Researcher: The target is the bacterial hydroxyphenylacetyl-CoA thioesterase PaaI: MSEKEALRIAEFMRQHDQVAVWLGVEILEVRPGYARLAMTVREDMLNAAGVCQGGVTFSLADFAFAVAANSHGRVALAVSAQIYYPSAARLGDRLVAEAREINLTEKAGIYEVEVRREEGPLVAFFTGQVVRRPDSFPLP

The starting design is a 90-residue minibinder: MTKDERVRVEARRLLYRLADTIGDSAEAHAAMTRILGLLSDNGLFSDPRVKRLIHQLMAMLLAKAAPEDVRAVGEQLLAVVAEVQAEQNQ

Computed backbone of the complex, before any changes:
Amino acid sequence: MSEKEALRIAEFMRQHDQVAVWLGVEILEVRPGYARLAMTVREDMLNAAGVCQGGVTFSLADFAFAVAANSHGRVALAVSAQIYYPSAARLGDRLVAEAREINLTEKAGIYEVEVRREEGPLVAFFTGQVVRRPDSFPLP
Amino acid sequence: MTKDERVRVEARRLLYRLADTIGDSAEAHAAMTRILGLLSDNGLFSDPRVKRLIHQLMAMLLAKAAPEDVRAVGEQLLAVVAEVQAEQNQ
């Protein structure tokens, strides 16, 4: 799978995933098995304590995971995920999610996602597992 | 103590806390969170050897591995951290 085809899949996902649209995801870089995305924390993403809601951070990581997993051109379906929150993100922070493929077999994939404040600390560490279908990713 | 030595002392404390609390999910996950933050804040979390051992500890946490097994992997991680720190100082 080429970087151009991986990027086409990522752009299709960014445009048609309503959660990704709401997050305001920006694609920084995509390669087969890899994605680097950004978003900026908005006021409507804050929890009662005034920091970025953990579910928003999870959604960014989950989307980066999905982009990386589907970037080989085969449908990849998430089956499990785990996240740790070493530090908080705040209003106006630019968050960068970097998804990396840890392991890939014919039927499964394992990915890690680091979410960091730009020029700052680790906000979240996500791991996820997909099952891979034989079907090609449905691009028009 | 040097900054590197302080990091290793704190990492050891957190890894032994992880092992000691493996039966208490909330406390073990809190320890793991602190370990991740400590290693990341000190430029250690990007090293593949460090990552591999962290993934092993995460799997052991989920499996509720025996405390002595957690401590053994923790000591392996501390040794790798020392190697990475030495390499970063070259």

How does it sit on the target?

Modeller: It has no reliable placement. The structures and every effect on binding here are computed rather than measured, reflecting how a structure prediction model judges the interface.

Researcher: Take that as the parent sequence, to be replaced whenever a variant beats it. What does S40E do in the binder's second helix?

Modeller: The modelled interface deteriorates. A small hydroxyl side chain becomes a longer, negatively charged one, but neither version docks reliably, so contacts cannot explain the result. S40 stays.

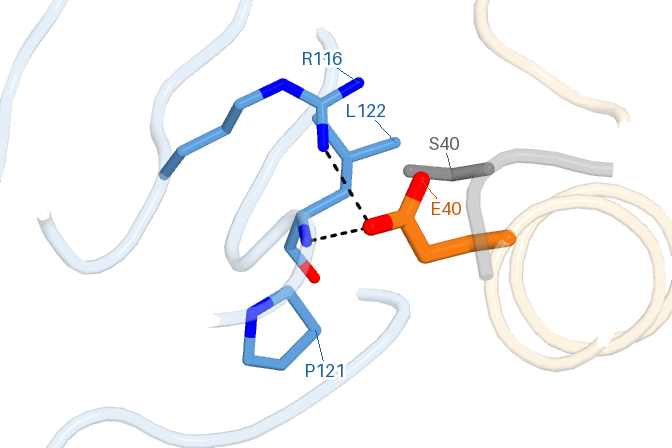
S40E beside target R116, P121 and L122, with the old side chain gray, the new one orange and target residues blue. Throughout, dashed lines are the polar contacts of just the one model drawn; only those that persist from model to model count as bonds in the text.

Researcher: And H29L, in the same helix?

Modeller: This swap also makes the modelled interface deteriorate. Leucine lacks histidine's ring and hydrogen-bonding nitrogens, though with both placements uncertain, I cannot tie that to a target partner. H29 is kept.

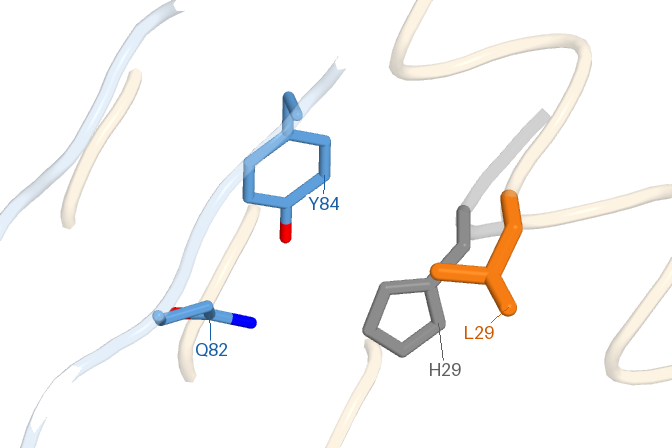
H29L with target Q82 and Y84.

Researcher: What about F45L in a binder loop, together with L61E in the third helix?

Modeller: The modelled interface improves, and the binder now takes a definite position against the target's strands. Its L45 rests against target F125, while E61 lies against target Y84 and hydrogen-bonds to it. Leucine may fit beside F125 more easily than the bulkier phenylalanine, and glutamate offers a hydrogen-bond acceptor that leucine lacks. Since the swaps come together, neither can take the credit alone. Both enter the parent sequence.

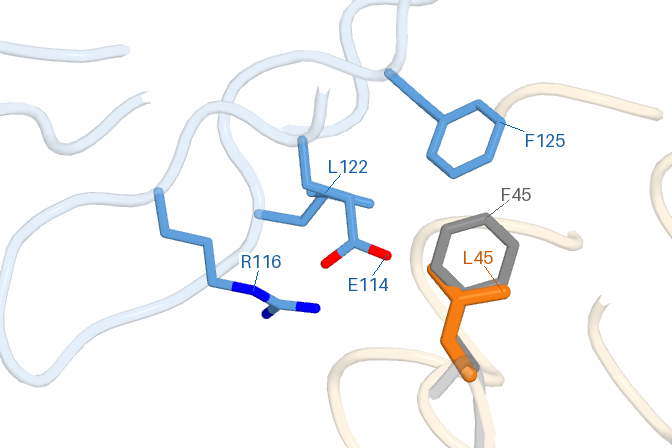
F45L among target E114, R116, L122 and F125.

Researcher: From there, how does V9E in the first helix fare alongside H29N?

Modeller: With that pair, the modelled interface deteriorates. Binder H29 sits against target Q82 and Y84 and hydrogen-bonds to the backbone of I83, whereas N29 only grazes Y84. Binder K51 also ends up near target R100, another positive charge. Position 9 has no lasting target contact in either form. The shorter reach of asparagine is a plausible cause, but an indirect effect of V9E cannot be excluded. Neither is kept.

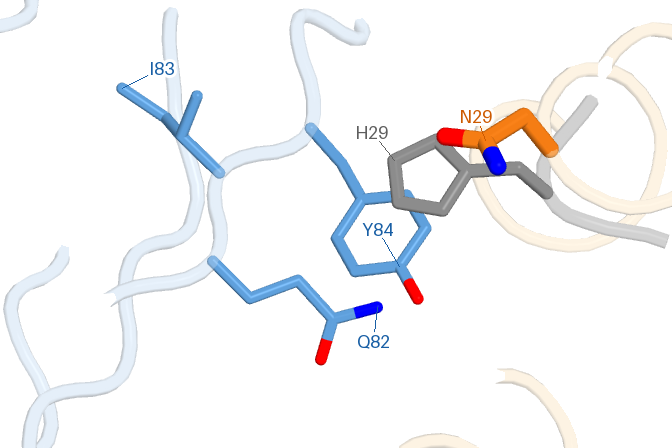
H29N with target Q82, I83 and Y84.

Researcher: What happens with T33S and R34E, both in the second helix?

Modeller: The modelled interface deteriorates, so both are dropped. Binder T33 touches target Y84, Y85 and P86, where a strand runs into a loop. Serine, a methyl group smaller, retains only Y84, and binder K51 loses its contact with target F125. Position 34 does not consistently meet the target before or after. The missing methyl may matter, although the charge reversal next door could contribute.

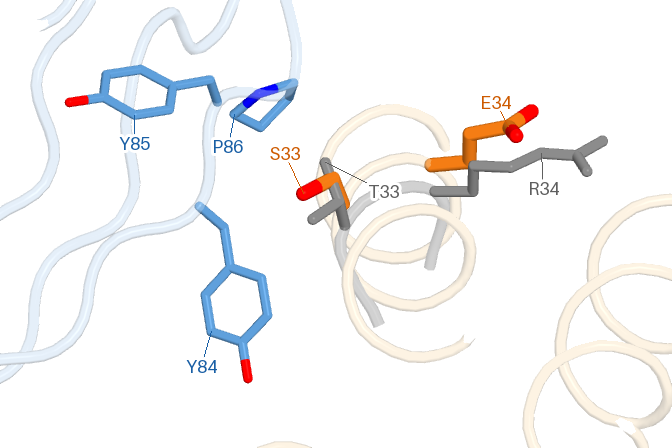
T33S and R34E with target Y84, Y85 and P86.

Researcher: And T33M alone?

Modeller: The modelled interface deteriorates sharply, and the binder's position becomes uncertain. Methionine is longer than threonine and has no hydroxyl, so it may not suit the close fit against target Y84, Y85 and P86.

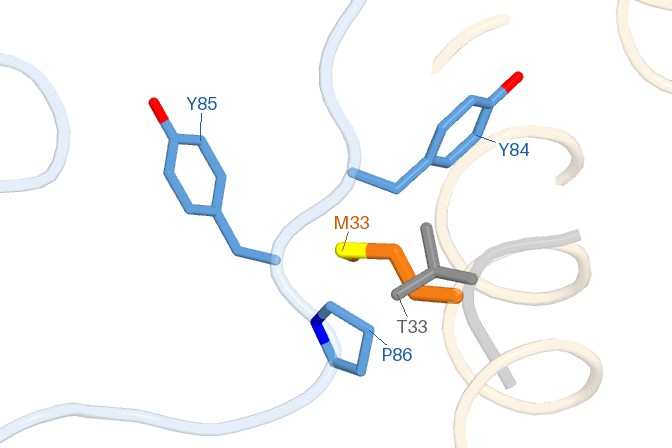
T33M beside target Y84, Y85 and P86.

Researcher: In the third helix, what does K51R do?

Modeller: It causes a large deterioration in the modelled interface. Binder K51 forms salt bridges with target E112 and E114 and lies against E112 and F125. Arginine preserves the positive charge, yet the variant no longer docks reliably. I infer that its broad, flat end group fits this spot less well than lysine's compact amine.

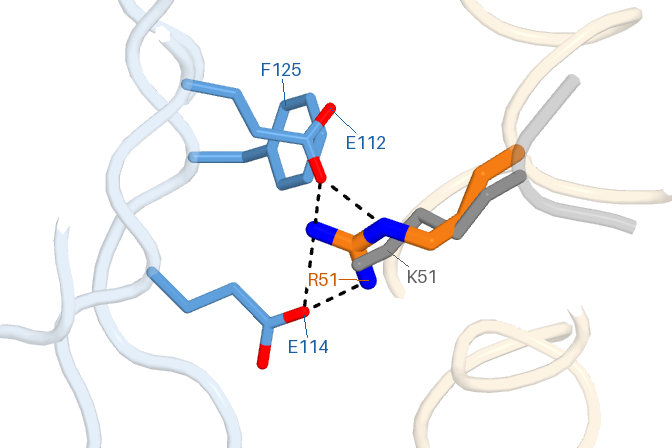
K51R with target E112, E114 and F125.

Researcher: Back in the second helix, how about T33V?

Modeller: The modelled interface deteriorates greatly, leaving no dependable binding arrangement. Valine is nearly threonine's shape, with a methyl in place of the hydroxyl, so size alone is an unlikely explanation. The hydroxyl seems to matter, although T33's contacts with target Y84, Y85 and P86 include no hydrogen bond that would show why.

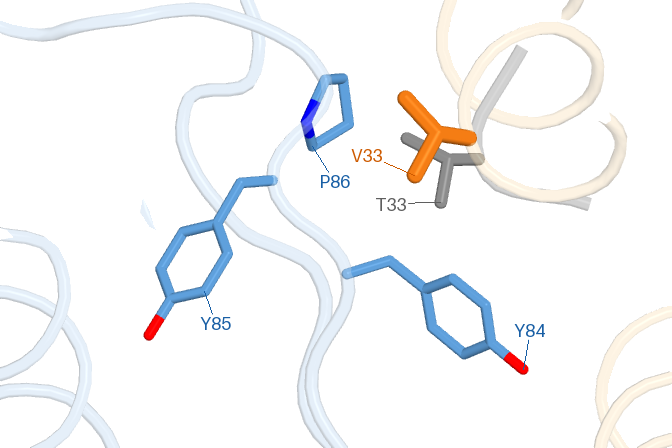
T33V near target Y84, Y85 and P86.

Researcher: What is the effect of K51D?

Modeller: A steep deterioration of the modelled interface follows, and the binder has no settled placement. Aspartate would put a short, negative side chain where lysine pairs with target E112 and E114, probably replacing attraction with repulsion. The parent sequence keeps K51.

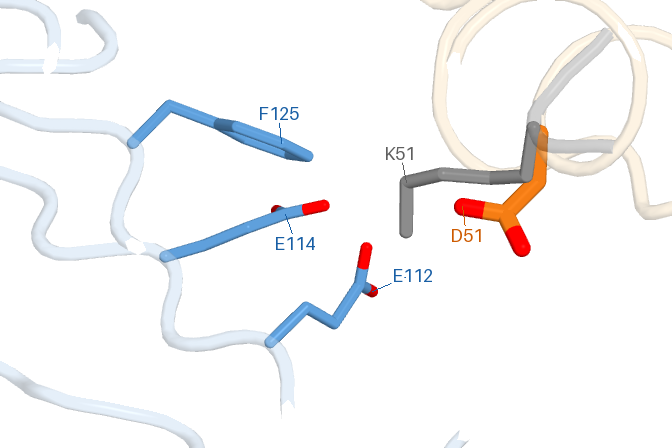
K51D laid onto the parent sequence's pose, with target E112, E114 and F125.

Researcher: And H55N, one turn along that helix?

Modeller: Here the modelled interface deteriorates severely. Binder H55 leans on target I102 and hydrogen-bonds to target E112, while the asparagine variant cannot be placed with confidence. Asparagine can form hydrogen bonds too, but it may lack the reach and ring surface to serve both partners.

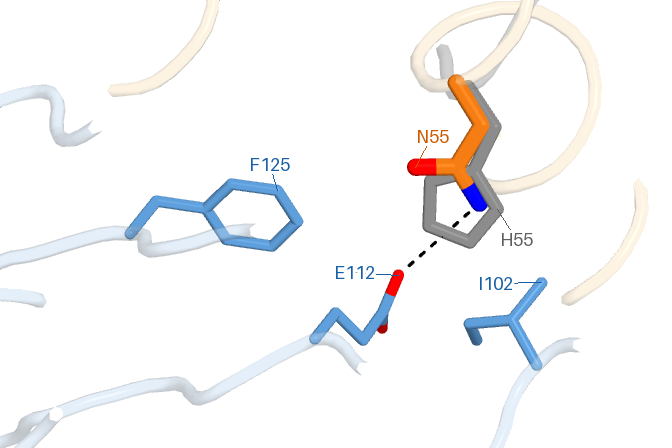
H55N with target I102, E112 and F125.

Researcher: What does L45Y do in the loop?

Modeller: The modelled interface deteriorates by a wide margin. Leucine's contact with target F125 gives way to an uncertain docking. The designs with phenylalanine here also lack a reliable placement, which suggests that an aromatic ring is too bulky, though those designs differ at binder position 61 as well. L45 stays.

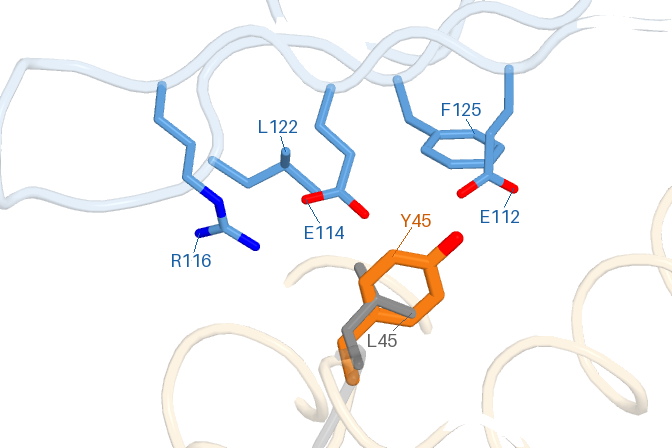
L45Y among target E112, E114, R116, L122 and F125.

Researcher: How does T33F fare?

Modeller: It makes the modelled interface deteriorate heavily, with no clear position for the binder. A phenyl ring would probably crowd target Y84, Y85 and P86, where threonine nestles. Taken with serine, methionine and valine, it suggests a preference for a small, branched side chain bearing a hydroxyl. T33 remains.

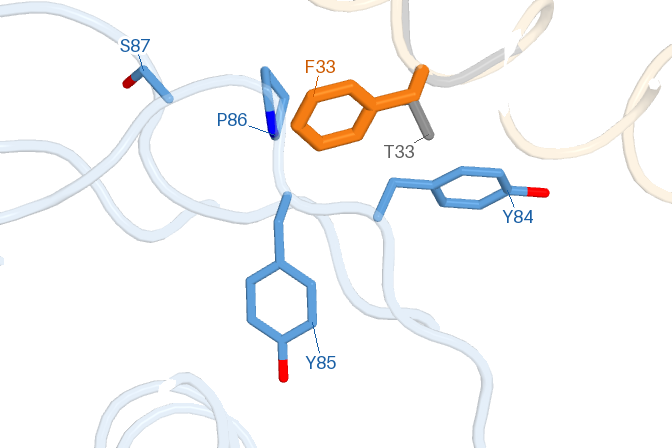
T33F laid onto the parent sequence's pose, with target Y84, Y85, P86 and S87.

Researcher: What about L62Q in the third helix?

Modeller: The modelled interface improves, and Q62 joins the parent sequence. Both side chains touch target Q82, and a polar amide may be a better neighbour for that glutamine than leucine is. Meanwhile, binder E61 stops nestling against target Y84, so the contacts alone do not account for the gain.

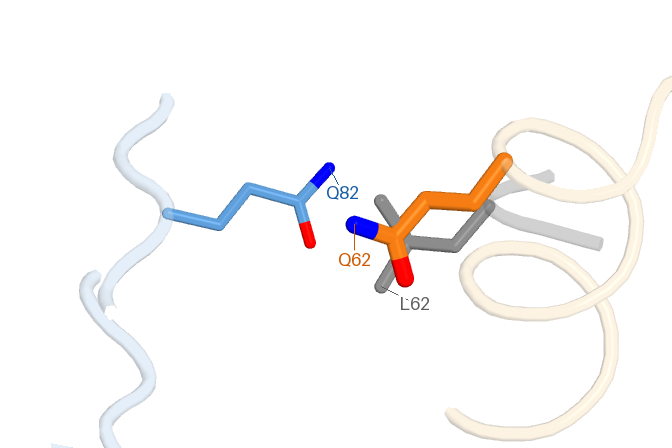
L62Q beside target Q82.

Researcher: And L36I in the second helix?

Modeller: That swap improves the modelled interface and is carried forward. Isoleucine meets target Y84 and F125 just as leucine does, and binder E61 regains its close fit against Y84. Moving the branch nearer the backbone may seat this hydrophobic side chain better against the aromatic rings.

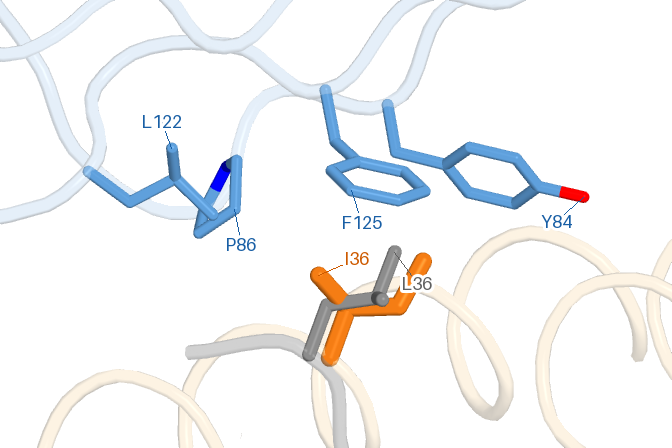
L36I with target Y84, P86, L122 and F125.

Researcher: What does M32I do, one turn earlier?

Modeller: The modelled interface deteriorates sharply. Isoleucine still touches target Y84, as methionine does. Elsewhere, binder H55 gains close contact with target E112, while binder E61 no longer lies snugly against Y84. Those shifts hardly explain so large a loss, though methionine's flexible, unbranched chain may fit in a way isoleucine cannot.

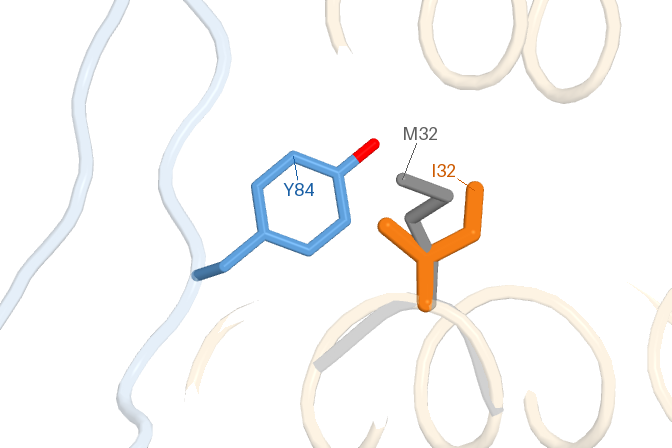
M32I beside target Y84.

Researcher: And M32R?

Modeller: Again the deterioration of the modelled interface is large, and this time the binder loses its defined placement. Arginine is long and flexible, but it brings a bulky charged tip to where methionine meets target Y84. Both swaps point toward a slender, nonpolar side chain, and M32 is retained.

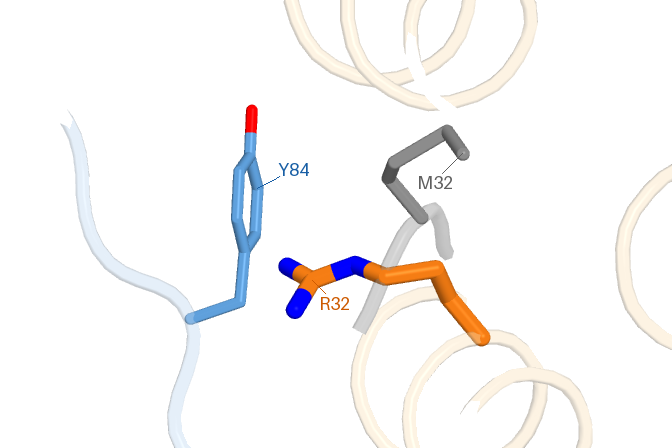
M32R with target Y84.

Researcher: How does M58I do in the third helix?

Modeller: The modelled interface improves, making this variant the parent sequence. Methionine touches target Y84, F125 and T127, while isoleucine keeps the aromatic partners and gives up T127. Binder H55 now presses against target E112, and binder Q62 gains a hydrogen bond to target Q82. The shorter side chain may let the helix settle more favorably.

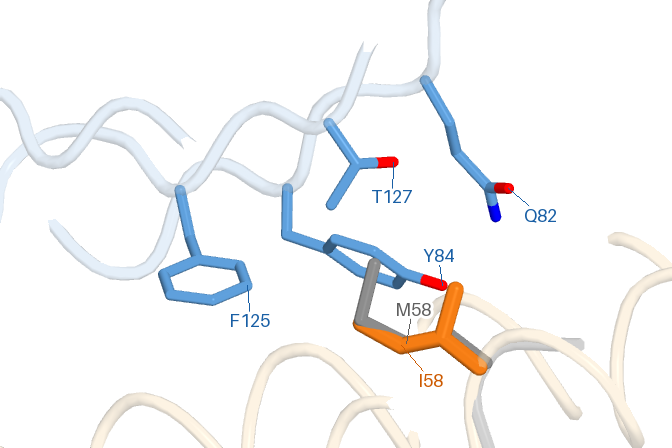
M58I among target Q82, Y84, F125 and T127.

Researcher: What happens with I36H?

Modeller: The modelled interface deteriorates greatly, and the docking becomes unreliable. Isoleucine presents a hydrophobic surface to target Y84 and F125, and histidine's flat, polar ring probably suits that space less well than either isoleucine or leucine. I36 stays.

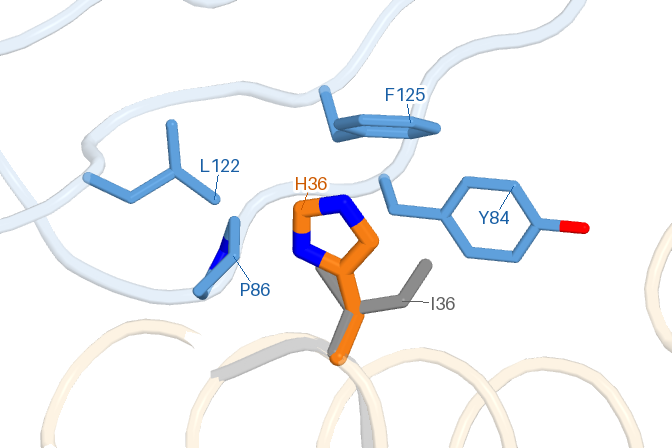
I36H laid onto the parent sequence's pose, with target Y84, P86, L122 and F125.

Researcher: Which design comes out best overall?

Modeller: The one carrying L36I, F45L, M58I, L61E and L62Q. Its interface is predicted with confidence and ranks far above that of the starting design. Its sequence is: MTKDERVRVEARRLLYRLADTIGDSAEAHAAMTRIIGLLSDNGLLSDPRVKRLIHQLIAMEQAKAAPEDVRAVGEQLLAVVAEVQAEQNQ

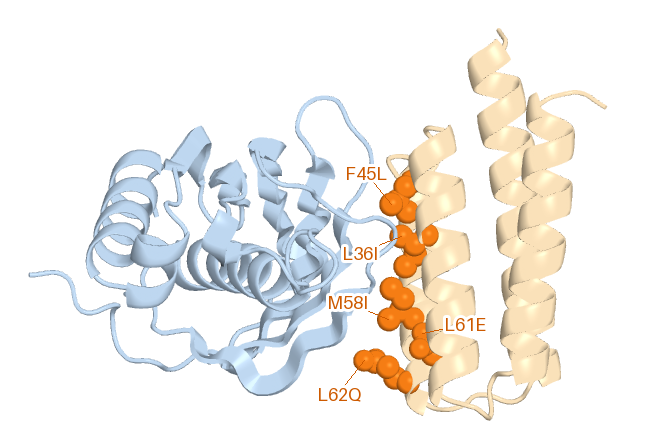
The whole final complex, with the target pale blue, the binder pale orange and side chains that differ from the start as orange spheres.

Researcher: So what does this target want from a binder?

Modeller: The predictions favor aliphatic side chains over the target's Y84 and F125. Binder I36 and I58 touch both rings, M32 meets Y84, and L45 meets F125. Shape appears to count, since isoleucine helps at 36 and 58 but costs a great deal at 32.

Around that core, they favor matched polar partners. Binder H29 hydrogen-bonds to the backbone of target I83, and T33 fits against target Y84 through P86. Binder S40, H55, E61 and Q62 hydrogen-bond to target R116, E112, Y84 and Q82 respectively. Binder K51 bridges target E112 and E114, despite the like charge of target R100 nearby.

On the binder, the predictions argue against an aromatic ring at 45, histidine at 36, arginine at 32 and an acid at 51. They also disfavor long or bulky residues at 33, and even the conservative-looking T33V, K51R and H55N, so threonine, lysine and histidine are the side chains to preserve there.